Q: The target is a class II glutamine amidotransferase from Nocardia cyriacigeorgica: MGRPPPADALRLLLTAVLAHAPAARLNFLLGDGSTIWATAWEHALSALVTDDYAIVASEPYDADPRWRPIPEHSLVCAAPGRLTIEPLDRAVNE

The starting nanobody, numbered sequentially, is: DVQLVESGGGLVQPGGSLRLSCAYSGSGHILEYMDWYRQAPGKERELVAGITPSRTGGADSTNYADSVKGRFTISRDSAKNTVYLQMNSLKPEDTAVYYCNAFLEKGGIKELYWGQGTQVTVSS

Modelled complex:
């Protein structure tokens, strides 16, 4: 049995946490040294992606106009030059 | 099958003008923002200008690198799915490959795309 992709793993983890703590306010982050996966769930999250680097943080730490707020209930995948944001669907996609 | 196609590059004398275009193809895509970058030989790729469409029907938000303020203007034509970079008063240091970088949404999913680049050469 193979390991689920990181994005799928975060979706499953969030689903499990919310099943036991529906009022949870948290963001999960997972990185492998080159790519960042994150969930935005009831807690602020922002991303800054350039061709050289990617940053995901609770709030922007500078005034760079490329900081993008992450919509609530989103799954983020960020790497240098790459950014994907998609909605977290409860159970619909599992 | 999203494609970003830059065009409008070329050879121009100092003081001249060029207009770059970046057209994004793809049915039903919404532009979240578009940036123009440039990369001169032996240099790092650098941000030149960016545009974020207004979500409320007001004026689009724009930003520029200090080195191009007052000379370059970014704009868009939403009917044509195209973003423009008007480059006036060109200088030799503007010589570079120019890339468009678009953040597009379809079906609730947002993703970055890069064009292949267009060469701008400013030389006497």
């Amino acid at each position: 049995m193979g390991r689920p992709p990181p994005a799928d793993a975060l979706r499953l983890l969030l689903t499990a946490v919310l099943a036991h703590a529906p009022a949870a306010r948290l963001n999960f982050l997972l990185g492998d040294g080159s790519t960042i996966w994150a969930t935005a769930w009831e807690h602020a999250l922002s991303a800054l992606v350039t061709d050289d680097y990617a940053i995901v943080a609770s709030e922007p730490y500078d005034a760079d106009p490329r900081w993008r707020p992450i919509p609530e209930h989103s799954l983020v995948c960020a790497a240098p030059g790459r950014l994907t944001i998609e909605p977290l669907d409860r159970a619909v996609n599992e | 099958d999203v494609q970003l196609v830059e065009s409008g590059g070329g050879l121009v004398q100092p003081g001249g003008s060029l207009r770059l275009s970046c057209a994004y193809s793809g049915s039903g895509h919404i532009l979240e923002y578009m940036d123009w970058y440039r990369q001169a030989p032996g240099k790092e790729r650098e941000l030149v200008a960016g545009i974020t469409p207004s979500r409320t029907g007001g004026a689009d938000s724009t930003n520029y690198a200090d080195s191009v303020k007052g000379r370059f203007t970014i704009s868009r034509d939403s009917a044509k799915n195209t973003v423009y970079l008007q480059m006036n008063s060109l200088k030799p240091e503007d010589t570079a490959v120019y890339y468009c970088n678009a953040f597009l949404e379809k079906g609730g999913i947002k993703e970055l795309y890069w064009g292949q680049g267009t060469q701008v050469t400013v030389s006497s």

A: All structures and binding effects here are computed predictions, not measurements.

Q: What does K110W do? The binder's Lys110, in CDR3, makes a backbone-to-backbone hydrogen bond with the target's strand residue Ile85.

A: It is disfavored by the calculation. Trp110 keeps that bond and rests against target Pro71 and Ile85, but binder Leu112 loses contact with target Arg82. The bulky ring may unsettle its neighbors.

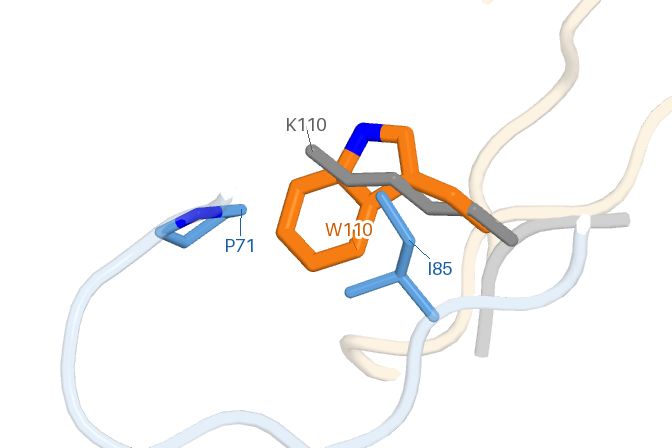
K110W near Pro71 and Ile85, with the old side chain gray, the new one orange and target residues blue. In every panel, a dashed line is a polar contact in that particular model; only those that persist from model to model count as bonds in the text.

Q: And E111R? Binder Glu111 only grazes target Leu83 and Thr84.

A: This is predicted to be severely damaging. No reliable binding pose emerges. Such light contacts don't explain that, though the charge reversal may matter.

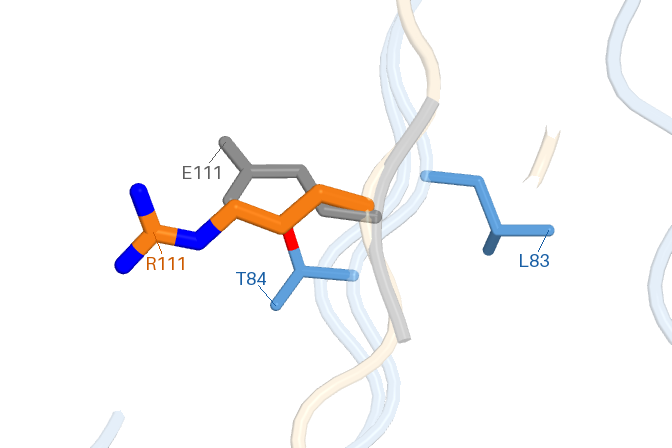
E111R overlaid on the incumbent's pose, beside target Leu83 and Thr84.

Q: What about T52H with F103N? Thr52 in CDR2 hydrogen-bonds to the target's loop residue Arg68, and Phe103 in CDR3 lies against target Leu83 and Ile85.

A: The calculation strongly disfavors the pair and cannot place the binder with confidence. Losing either the hydrogen bond or the hydrophobic cover could be responsible.

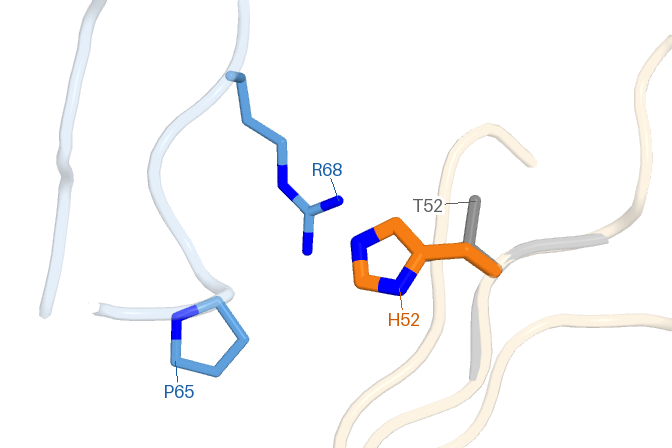
T52H overlaid on the incumbent's pose, near target Pro65 and Arg68.

Q: How do G107R and K110R fare? Gly107 in CDR3 has no lasting target contact, while Lys110 has its backbone bond.

A: They are expected to enhance affinity, and this variant becomes the incumbent. Arg107 finds no stable partner, but Arg110 keeps the bond and also packs against target Ile85. That packing may help, although the edits' effects can't be separated.

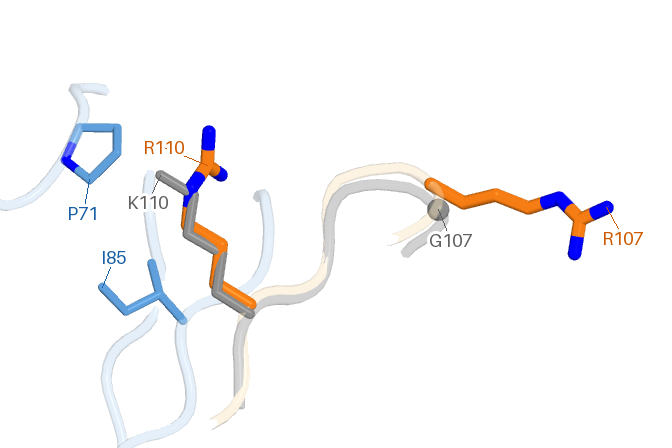
K110R and G107R, shown with target Pro71 and Ile85.

Q: What of H29S, Y33W and R110Y? In CDR1, His29 has no regular partner and Tyr33 leans on target Arg68. Arg110 bonds to and packs against target Ile85.

A: The modelled interface deteriorates sharply. The pose is uncertain, leaving no contacts by which to assign blame.

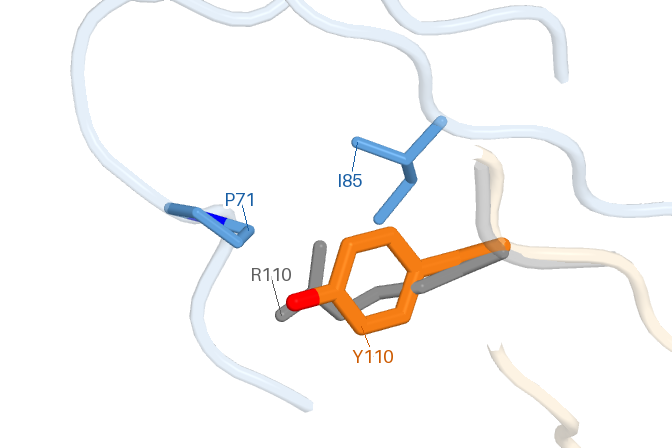
R110Y beside target Pro71 and Ile85.

Q: And D35P with G108D? Asp35 in CDR1 forms a salt bridge with target Arg68, while Gly108 in CDR3 brushes target Ile85, Glu86 and Pro87.

A: The pair is predicted to be highly damaging. No dependable complex appears. Proline removes the charge and may distort the binder's backbone, while Asp108 could repel target Glu86.

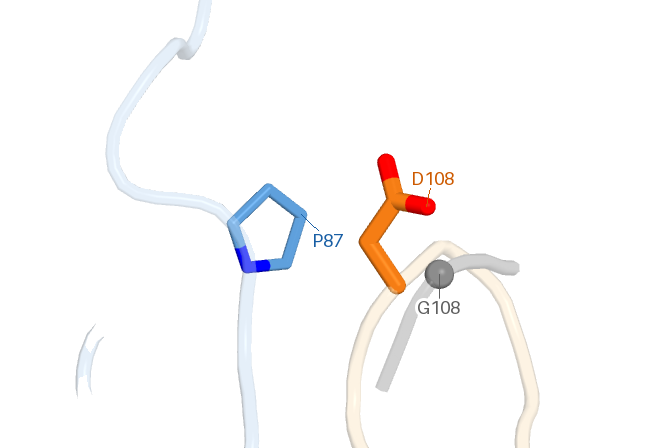
G108D overlaid on the incumbent's pose, near target Pro87.

Q: What does Y33E do to the binder tyrosine leaning on target Arg68?

A: It is expected to reduce affinity. Glu33 forms a salt bridge with Arg68, and binder Ile109 and Trp114 gain packing on target Arg90 and Gly81, respectively. However, framework residues Tyr37 and Leu47 lose target Arg66, and Asn63 loses target Pro65. Accommodating glutamate may shift the binder off that loop.

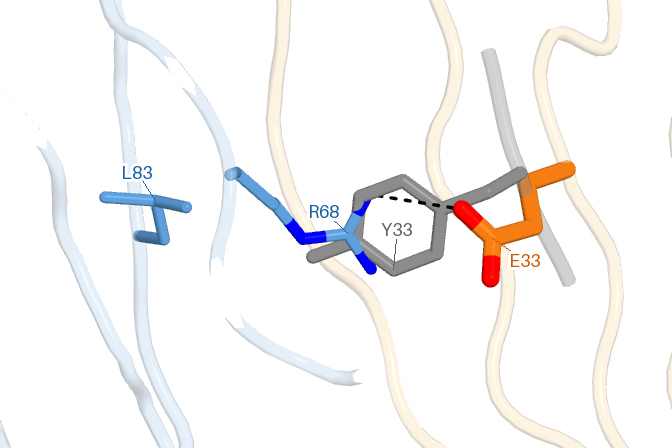
Y33E with target Arg68 and Leu83.

Q: What about F103H, I109M and E111L in CDR3? Phe103 covers target Leu83 and Ile85, while Ile109 and Glu111 only skim the same strand.

A: The trio is heavily disfavored by the calculation. No convincing pose results. Histidine may suit that hydrophobic patch poorly, but Glu111, whose earlier replacement was costly, also goes.

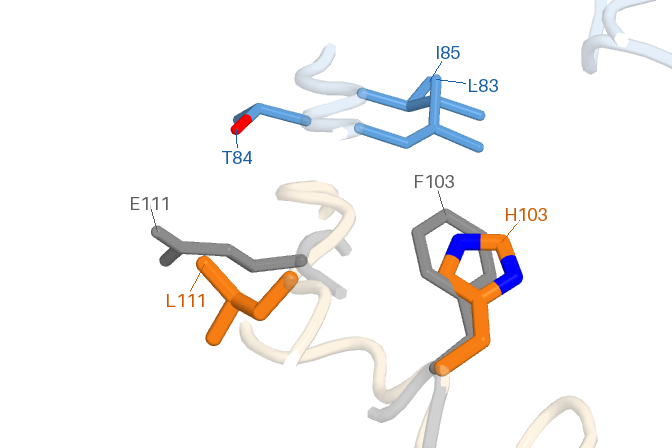
F103H and E111L overlaid on the incumbent's pose, along target Leu83, Thr84 and Ile85.

Q: And G108E, R110S and L112N? Gly108 brushes the target strand, and Arg110 holds its Ile85. Leu112 in CDR3 packs against target Arg82 and Leu83, pairing backbones with the latter.

A: The modelled interface deteriorates. Glu108 reaches target Pro87, Asn112 adds a hydrogen bond to Leu83's backbone, and both backbone pairings survive. Yet Ser110 and Asn112 give up their packing, which probably outweighs the gains.

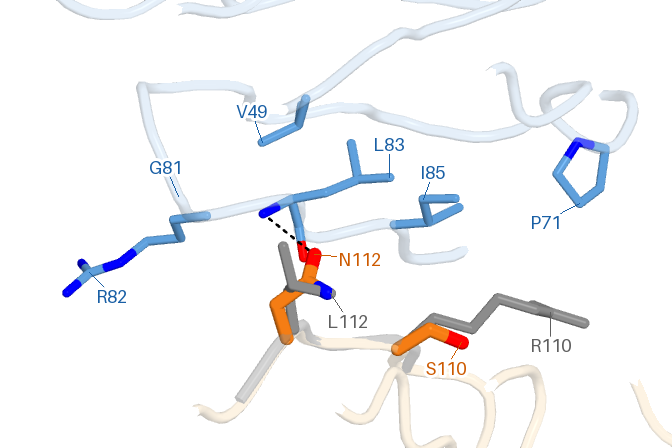
L112N and R110S near target Pro71, Arg82, Leu83 and Ile85.

Q: How does Y33D fare, again replacing the tyrosine against target Arg68?

A: It is favored by the calculation and becomes the incumbent. Asp33 forms a salt bridge with Arg68, binder Phe103 gains packing on that arginine, and Leu112 reaches target Val49. Binder Asp35 and Arg45 lose their salt bridges to target Arg68 and Asp51, respectively. Being shorter than glutamate, aspartate seemingly pairs with Arg68 without dislodging the framework contacts at target Pro65 and Arg66.

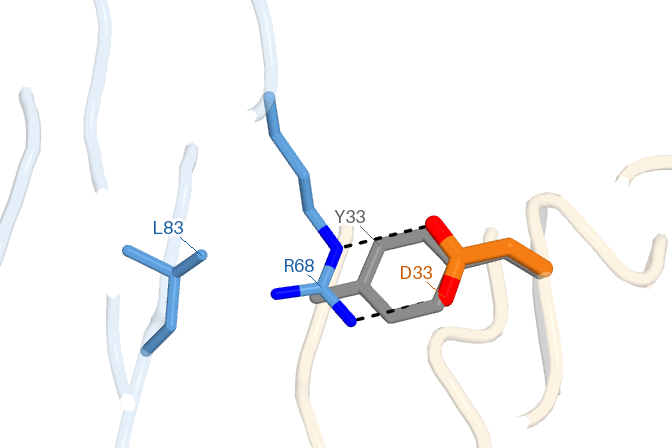
Y33D with target Arg68 and Leu83.

Q: What of H29Y, D33W and I109V? His29 has no steady partner, Asp33 pairs with target Arg68, and Ile109 skims target Thr84 through Pro87.

A: They are predicted to be tolerated, with little net change, so the incumbent stays. Tyr29 remains unengaged, Trp33 rests on Arg68, and Val109 meets target Glu86. The Asp35 and Arg45 salt bridges return, while Phe103 loses Arg68 and Leu112 loses Val49. These exchanges may roughly cancel.

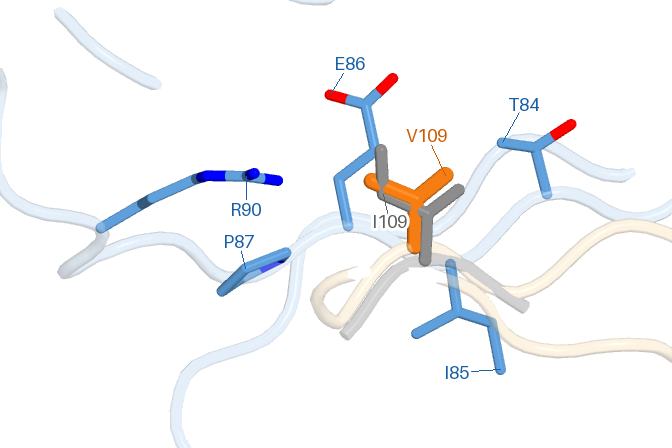
I109V beside target Thr84 through Pro87 and Arg90.

Q: And E32Q, I109V and R110Y? Glu32 in CDR1 has no consistent target contact, Ile109 skims the strand, and Arg110 keeps its backbone bond to target Ile85.

A: The modelled interface improves, making this the incumbent. Tyr110 retains the bond and packs against target Pro71 and Ile85. Gln32 stays unengaged, Val109 makes only glancing contact, and Leu112 loses target Val49. Tyrosine may fit that nonpolar patch better than the larger tryptophan did, but it also appeared in a strongly disfavored trio, so context seems to matter.

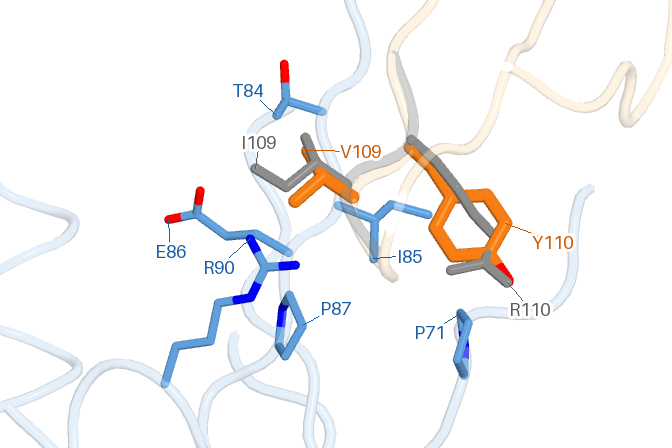
R110Y and I109V near target Pro71, Ile85, Glu86 and Pro87.

Q: What about R107Q with E111F? Arg107 now has a backbone hydrogen bond with the target's helical Arg90, and Glu111 grazes target Leu83 and Thr84.

A: They are expected to reduce affinity greatly. The binder finds no trustworthy pose. Losing Glu111 is a plausible cause, given its earlier replacements.

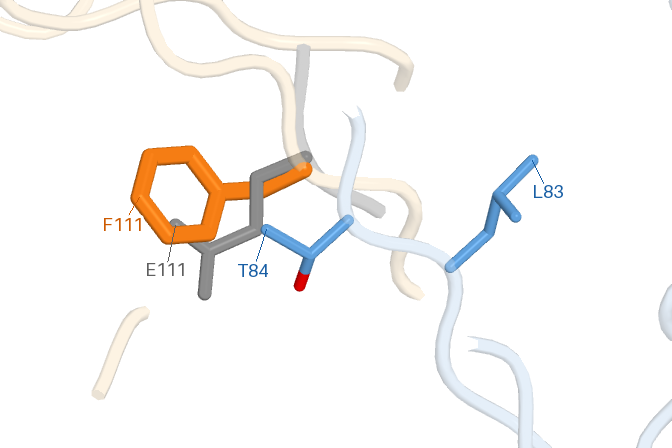
E111F beside target Leu83 and Thr84.

Q: And D33L with L112F? Asp33 pairs with target Arg68, while Leu112 bonds to and packs against target Leu83.

A: The calculation strongly disfavors them. The binder's placement becomes uncertain. Leucine cannot form the salt bridge, and phenylalanine may crowd the strand pairing.

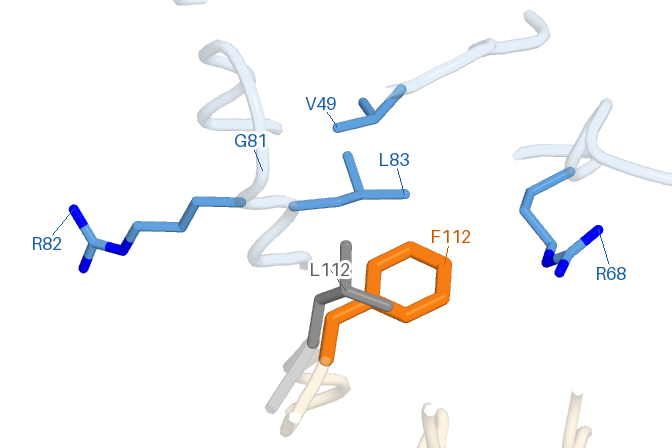
L112F near target Val49, Arg82 and Leu83.

Q: What does Y110E do? Tyr110 covers target Pro71 and Ile85 and bonds to the latter's backbone.

A: It is predicted to be very damaging. Glu110 keeps the bond but loses the packing, though binder Arg45 regains its salt bridge with target Asp51 and Leu112 regains Val49. A carboxylate probably suits this nonpolar patch poorly.

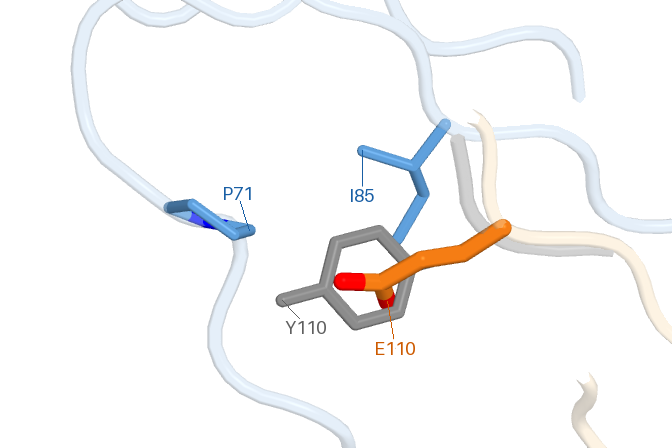
Y110E beside target Pro71 and Ile85.

Q: What if Y110E comes with E111Q and L112T? Tyr110 holds target Pro71 and Ile85, Glu111 grazes Leu83 and Thr84, and Leu112 holds Leu83.

A: The modelled interface deteriorates markedly. Glu110 again keeps only its backbone bond, and Gln111 remains peripheral. Thr112 preserves the Leu83 contacts and adds a hydrogen bond to its backbone. Y110E alone could account for the decline.

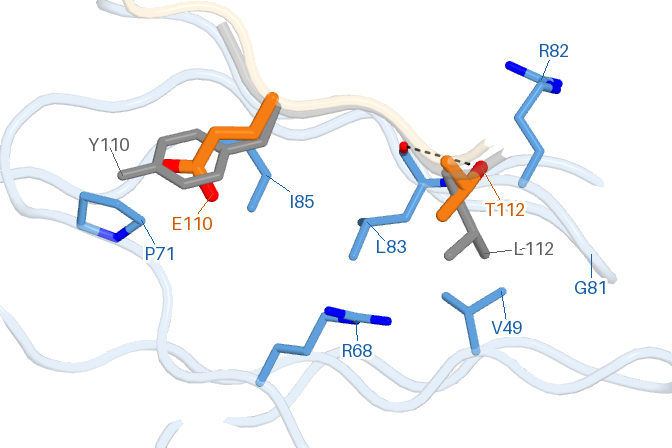
L112T and Y110E near target Pro71, Leu83 and Ile85.

Q: And G108A? Gly108 lightly touches target Ile85, Glu86, Pro87 and Arg90.

A: It is predicted to be tolerated, ranking about level, and the incumbent stays. Ala108 rests against Pro87, but one methyl group apparently adds little.

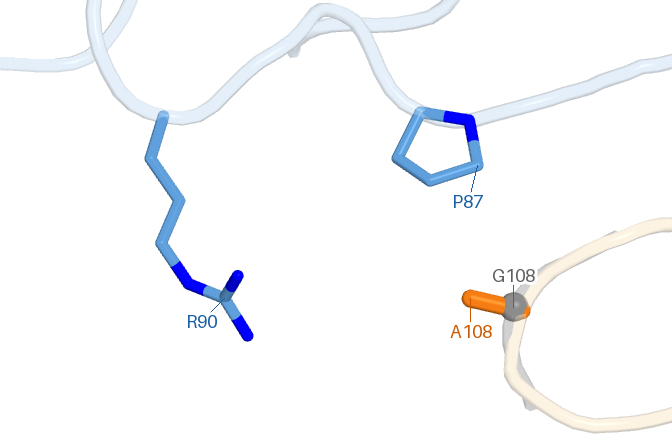
G108A near target Pro87 and Arg90.

Q: Which design is best overall?

A: The incumbent, carrying E32Q, Y33D, G107R, I109V and K110Y. The calculation favors it far above the start, with a confidently predicted interface: DVQLVESGGGLVQPGGSLRLSCAYSGSGHILQDMDWYRQAPGKERELVAGITPSRTGGADSTNYADSVKGRFTISRDSAKNTVYLQMNSLKPEDTAVYYCNAFLEKRGVYELYWGQGTQVTVSS

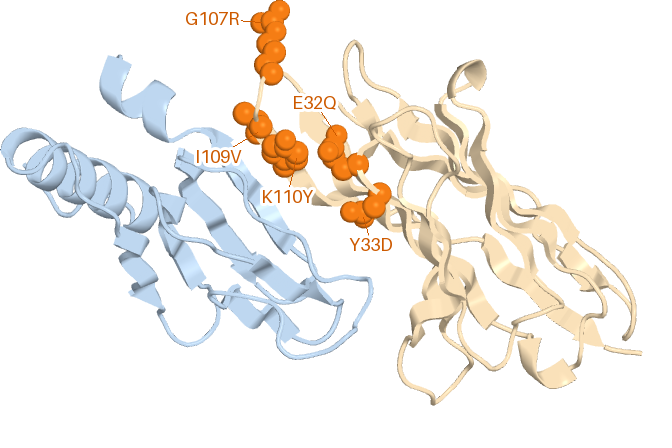
The whole final complex, with the target pale blue, the binder pale orange and side chains differing from the start as orange spheres.

Q: What does this target want from a binder?

A: The predictions favor a CDR3 paired with the target strand through backbone bonds from binder positions 110 and 112 to Ile85 and Leu83. Nonpolar packing accompanies them: Tyr110 on target Pro71 and Ile85, Leu112 on Leu83, and Phe103 on Leu83, Ile85 and Arg68. Binder Arg107 adds a backbone bond with target Arg90.

At binder position 33, they favor short, acidic aspartate facing target Arg68, although tryptophan is tolerated in one combination. In the framework, Tyr37, Leu47 and Asn63 hold the target's Pro65 and Arg66, while Arg45 and Trp114 rest on its Asp51.

They disfavor glutamate at binder position 33 or 110, and every variant replacing Glu111, despite its faint contacts. Replacing Phe103 or Leu112 also fares poorly, though that evidence comes only from combined edits.